Interviewer: The target is bacterial dihydroanticapsin 7-dehydrogenase, and the binder is a nanobody.

Target sequence: MNSELEGRIAIVTGSGGGIGFGIAERLGRAGAKVVVAEINLTTGKKAVQKLNGAGLKASLVETDVCSPESVNSLVDNVMADYGRIDILINNAGVAKMGPTETFPLDDWYTQSDIMYNGAFLCIRAIGQVMLEQRKGVILNVCSIGGMGAWPLRASYNSTKAAVISLTENIGAEWARRGVRVVGVAPGVTWTAMLKNAVDQGFASLEEYNRRTPMGRVGEVDEIASVVQFLVSDRASYITATVVTVDGGWVAWGNLPF

Starting design: QVQLVESGGGLVQAGGSLRLSCTASGYVSSFDFMAWYRQAPGKERELVAAIMDTTMPNYADSVKGRFTISRDNTKNTVSLQMDSLKPEDTAVYYCNAIDFGFYDDDVDEFWGQGTQVTVSS

How does the nanobody sit on the target?

Designer: Numbering each chain sequentially, binder Phe33, Ala50 and Asn58 gather around target Gln200 and Phe202. Binder Asp32 forms a salt bridge with target Lys96, while CDR3 reaches target Met193, Ile39 and Ile114. All structures and binding changes here are computed predictions, unconfirmed by measurement.

Interviewer: What happens with alanine 50 to tryptophan, in CDR2?

Designer: It is predicted to be severely damaging. Alanine fits against target Gln200 and Phe202, whereas this candidate has no reliable binding arrangement. There is probably too little room for an indole ring.

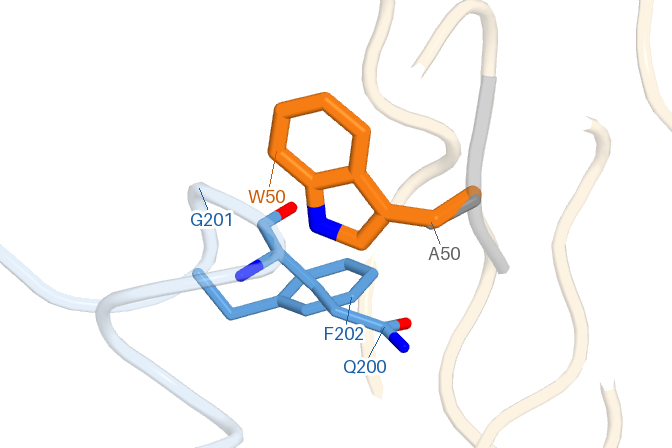
Alanine 50 to tryptophan is overlaid on the parent's pose near target Gln200, Gly201 and Phe202, with the old side chain gray, the new one orange and target residues blue. Throughout, dashed lines are the polar contacts of just the one model drawn; the text counts only contacts that most of the models share.

Interviewer: And aspartate 32 to phenylalanine, in CDR1?

Designer: Predicted affinity is about the same, so aspartate stays. The salt bridge to target Lys96 gives way to packing against target Met193, and the nonpolar contact may offset the lost charge pair.

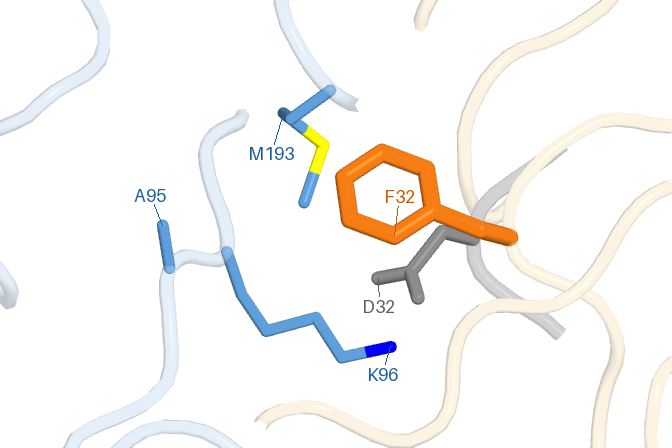
Aspartate 32 to phenylalanine is shown with target Ala95, Lys96 and Met193.

Interviewer: What about aspartate 99 to serine, in CDR3?

Designer: It is predicted to be tolerated, without benefit, and is not kept. Aspartate only grazes target Lys96, and serine has no lasting contact. The nanobody shifts, bringing its Tyr103 against target Lys46 while its Asp32 loses the salt bridge.

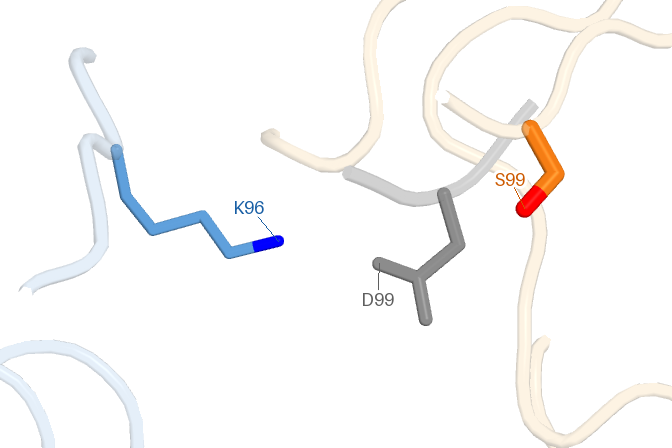
Aspartate 99 to serine is shown with target Lys96.

Interviewer: How does asparagine 58 to valine fare, in CDR2?

Designer: It is predicted to weaken binding. Asparagine hydrogen-bonds to the backbone of target Gln200 and rests against target Gly201 and Phe202. With valine, the nanobody cannot be placed reliably, perhaps because that side chain cannot supply the bond.

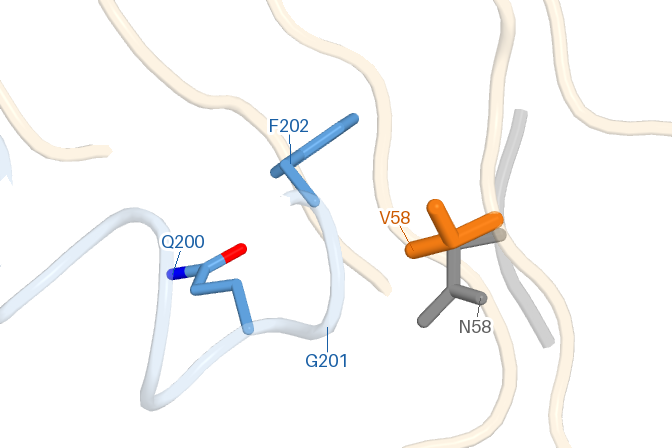
Asparagine 58 to valine appears beside target Gln200, Gly201 and Phe202.

Interviewer: And alanine 50 to serine?

Designer: The predicted effect is neutral. Serine is small enough to preserve the packing against target Gln200 and Phe202, and adds a hydrogen bond to the Gln200 backbone. Burying a hydroxyl may cost what that bond earns. The starting design remains the parent sequence.

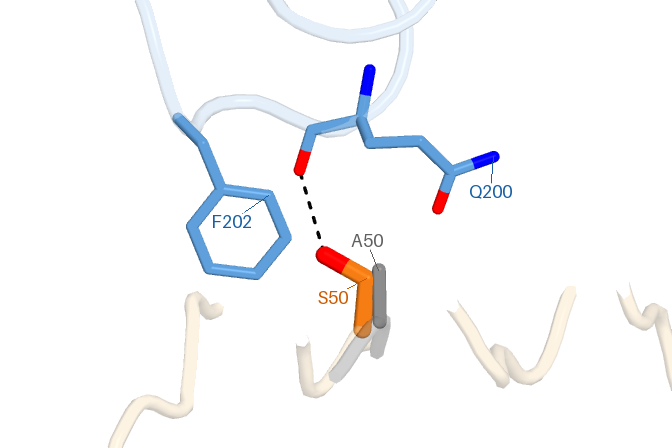
Alanine 50 to serine appears beside target Gln200 and Phe202.

Interviewer: What about phenylalanine 100 to tryptophan with tyrosine 103 to tryptophan, both in CDR3?

Designer: Predicted affinity decreases. Binder position 100 keeps target Met193 but trades Asn196 for Met97 and Ala197. Position 103 leaves target Met193 and only brushes Gly14, Gly93 and Val94. The larger rings may fit less well, though neither can be blamed separately.

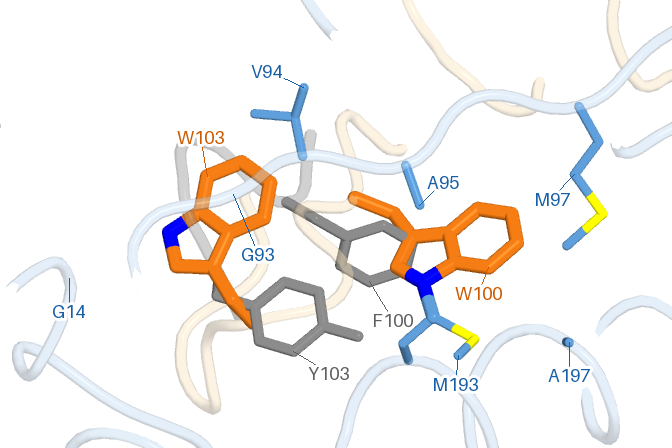
Phenylalanine 100 to tryptophan and tyrosine 103 to tryptophan are shown with target residues including Gly14, Val94, Met97, Met193 and Ala197.

Interviewer: What does proline 57 to valine do, in CDR2?

Designer: It is predicted to be advantageous, and this candidate becomes the parent sequence. Both residues merely skim target Phe202, so direct contact does not explain the gain. Nearby, binder Asp53 now meets target Lys96, and binder Met56 meets target Phe202. Removing proline's backbone constraint may let the loop settle closer.

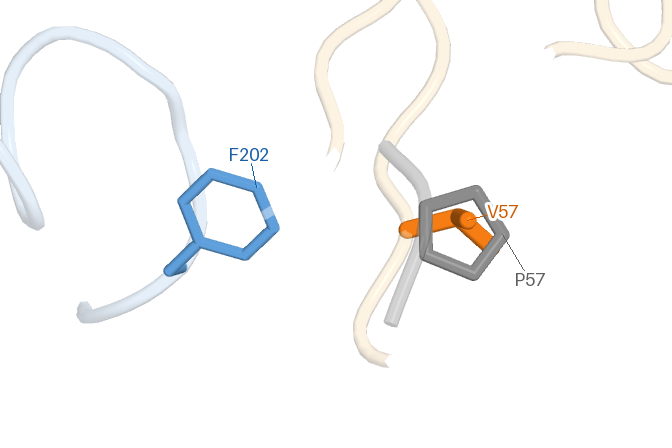
Proline 57 to valine is shown with target Phe202.

Interviewer: And valine 57 to threonine, with phenylalanine 102 to arginine in CDR3?

Designer: Predicted affinity increases, and both are carried forward. Threonine remains at the fringe of target Phe202. In the parent sequence, Phe102 lies against target Val94 and Ile114; arginine lies against Ile39 and Ile114, presumably using its long hydrocarbon stem. Binder Tyr103 also gains hydrogen bonds to the backbones of target Thr63 and Val65. That anchoring may explain the improvement, but neither replacement can take sole credit.

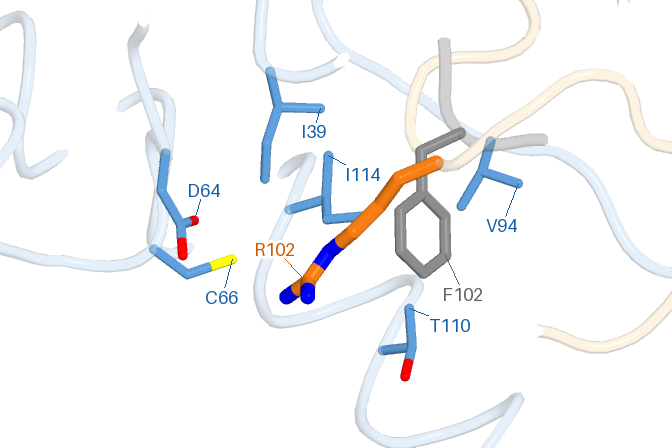
Phenylalanine 102 to arginine is shown with target residues including Ile39, Asp64, Val94 and Ile114.

Interviewer: How about aspartate 108 to phenylalanine, in CDR3?

Designer: It is predicted to strengthen binding and joins the parent sequence. Aspartate has no persistent contact, and phenylalanine only grazes target Asn40 and Thr43. The benefit may be indirect, through the loop's position: binder Asp105 gains packing with target Gly14 and a hydrogen bond to the Gly16 backbone, while binder Asp106 hydrogen-bonds to target Thr43.

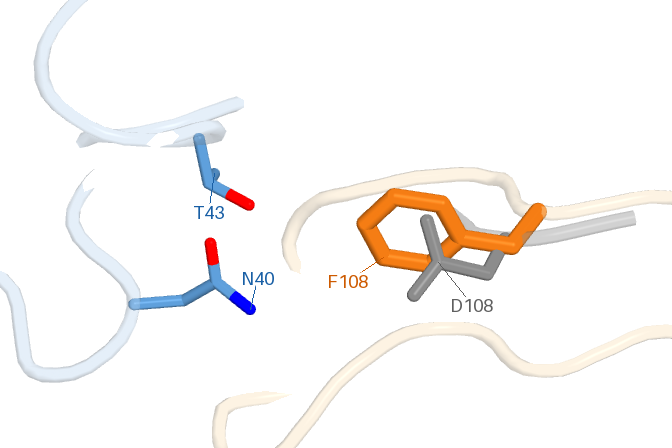
Aspartate 108 to phenylalanine appears beside target Asn40 and Thr43.

Interviewer: What happens with tyrosine 103 to phenylalanine?

Designer: The predicted effect is strongly negative. Tyrosine nestles among target Gly14, Ile39, Val65, Ala92 and Ile114, hydrogen-bonding to the Thr63 and Val65 backbones. Phenylalanine makes only glancing contacts with target Gly17, Gly18 and Gly93, and neighboring binder Asp104 loses its hold on target Val94, Ala95 and Met193. Only a hydroxyl is removed, which suggests that it positions both the ring and the adjoining loop.

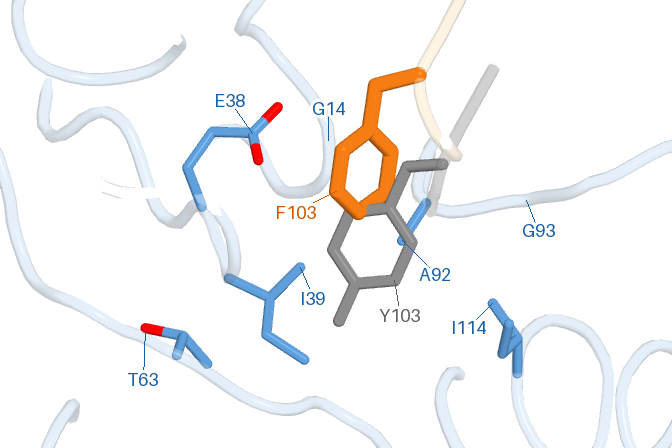
Tyrosine 103 to phenylalanine is shown with target residues including Gly14, Ile39, Thr63, Ala92 and Ile114.

Interviewer: And phenylalanine 33 to asparagine, in CDR1?

Designer: It is predicted to be tolerated, with no gain, so phenylalanine stays. The ring covers target Asn196, Ala197, Gln200 and Phe202. Asparagine instead hydrogen-bonds to Gln200, which may compensate for the lost packing.

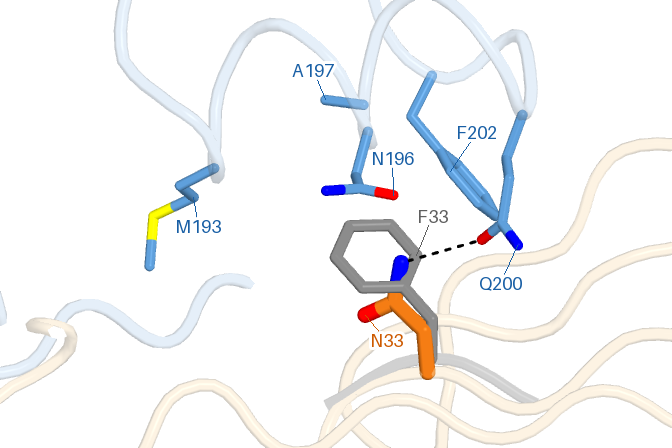
Phenylalanine 33 to asparagine appears with target Met193, Asn196, Ala197, Gln200 and Phe202.

Interviewer: What about threonine 54 to serine in CDR2, with isoleucine 98 to serine in CDR3?

Designer: The pair is predicted to be damaging. Binder position 54 loosens its contact with target Pro104, and position 98 loses a faint one with target Gln200. Further away, binder Tyr103 loses its packing with target Ile39 and its bonds to Thr63 and Val65. The branched side chains may support the loops' shapes, but their contributions cannot be separated.

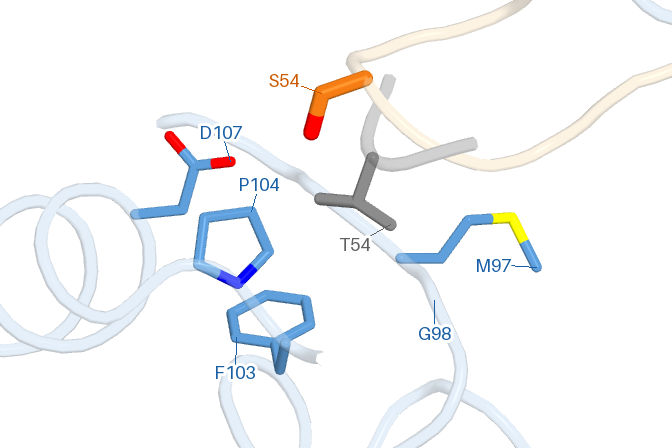
Threonine 54 to serine is shown with target residues including Met97, Pro104 and Asp107.

Interviewer: And asparagine 96 to serine with isoleucine 98 to methionine, both in CDR3?

Designer: Predicted affinity is essentially unchanged, and neither is kept. Serine gives up asparagine's hydrogen bond to target Gln200. Methionine lies against target Asn196, which isoleucine only brushes, while binder Phe100 loses that same contact. The gains and losses may cancel.

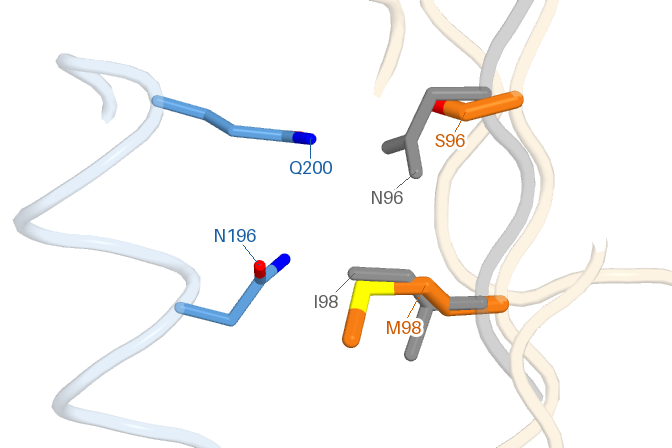
Asparagine 96 to serine and isoleucine 98 to methionine appear with target Asn196 and Gln200.

Interviewer: How does aspartate 32 to leucine fare with phenylalanine 33 to arginine?

Designer: Predicted affinity decreases sharply. The parent's residues supply the salt bridge to target Lys96 and packing around target Gln200, but this candidate has no dependable pose. Each position accepts a different replacement alone, so the trouble could be these particular side chains or the loss of both contacts together.

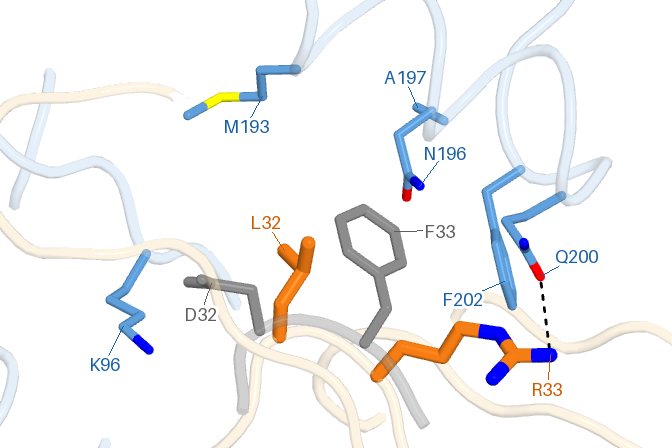
Aspartate 32 to leucine and phenylalanine 33 to arginine are shown with target residues including Lys96, Asn196, Gln200 and Phe202.

Interviewer: What about aspartate 53 to lysine in CDR2, with arginine 102 to valine?

Designer: Together they are predicted to weaken binding greatly. Aspartate rests against target Lys96 and hydrogen-bonds to the Met97 backbone; lysine instead forms salt bridges with the target's Asp106 and Asp107. Valine keeps target Ile114 but loses Ile39, and binder Met56, Phe100 and Asp104 each lose some packing. The new charge pairs apparently cannot compensate, although either replacement could be responsible.

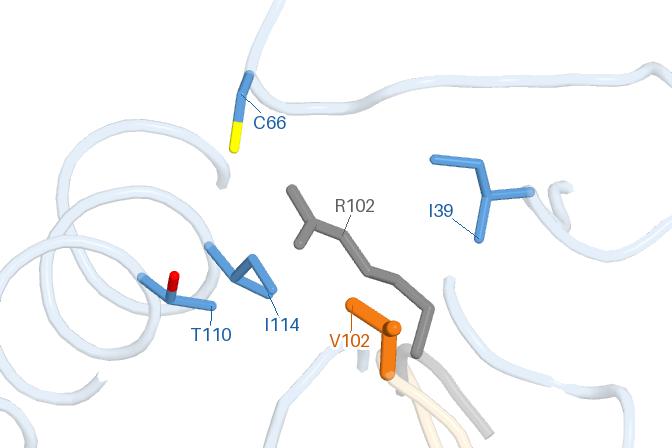
Arginine 102 to valine appears with target Ile39, Cys66, Thr110 and Ile114.

Interviewer: And asparagine 58 to aspartate?

Designer: It is predicted to be highly damaging. Packing with target Gly201 and Phe202 survives, but the hydrogen bond to the Gln200 backbone disappears, and binder Asp105 loses contacts with target Gly14 and Gly16. Asparagine probably donates its bond to a backbone carbonyl. Neither aspartate's side chain nor valine's can do that, which fits both outcomes.

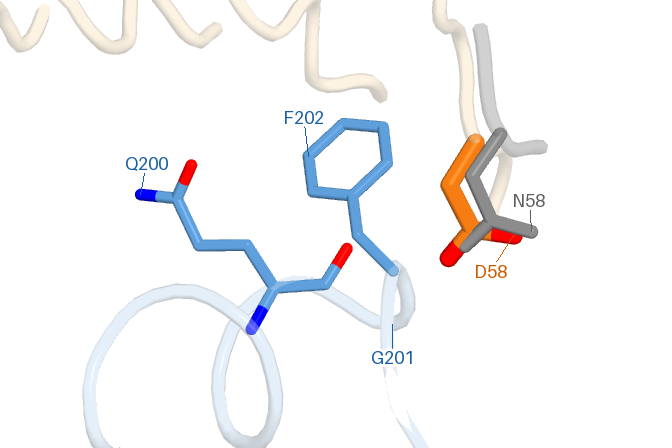
Asparagine 58 to aspartate appears beside target Gln200, Gly201 and Phe202.

Interviewer: Which design comes out best overall?

Designer: The one carrying proline 57 to threonine, phenylalanine 102 to arginine and aspartate 108 to phenylalanine. It is predicted to bind far better than the starting design, with a confidently modelled interface.

Final design: QVQLVESGGGLVQAGGSLRLSCTASGYVSSFDFMAWYRQAPGKERELVAAIMDTTMTNYADSVKGRFTISRDNTKNTVSLQMDSLKPEDTAVYYCNAIDFGRYDDDVFEFWGQGTQVTVSS

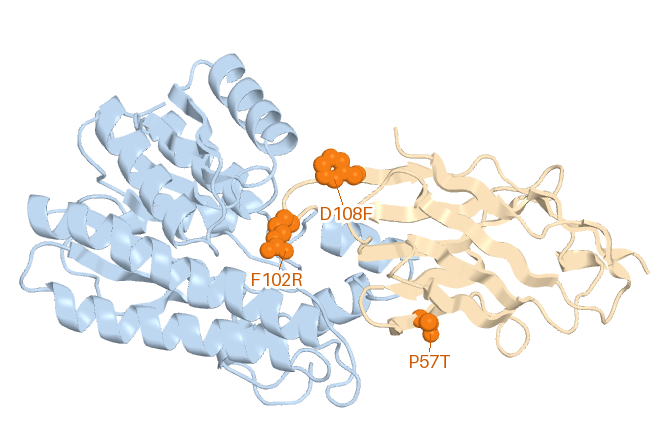
The whole final complex shows the target in pale blue and the binder in pale orange, with side chains that differ from the start as orange spheres.

Interviewer: What does this target want from a binder?

Designer: The predictions favor hydrogen bonds to the target's backbone, surrounded by close packing. Binder position 103 needs tyrosine's ring and hydroxyl to engage target Thr63 and Val65, and position 58 needs asparagine's amide for target Gln200. Binder Asp104, Asp105 and Asp106 extend the polar network to target Ala95, Gly16 and Thr43, while binder Met52, Met56 and Phe100 supply nonpolar packing.

They also favor a small residue at binder position 50, Thr57 together with Arg102, and Phe108, with the gains apparently arising largely through neighboring residues. Positions 32, 33 and 99 each allow some variation. The predictions argue against bulk at 50, losing the donor at 58 or the hydroxyl at 103, and the pairings of Trp100 with Trp103, Ser54 with Ser98, Leu32 with Arg33, and Lys53 with Val102.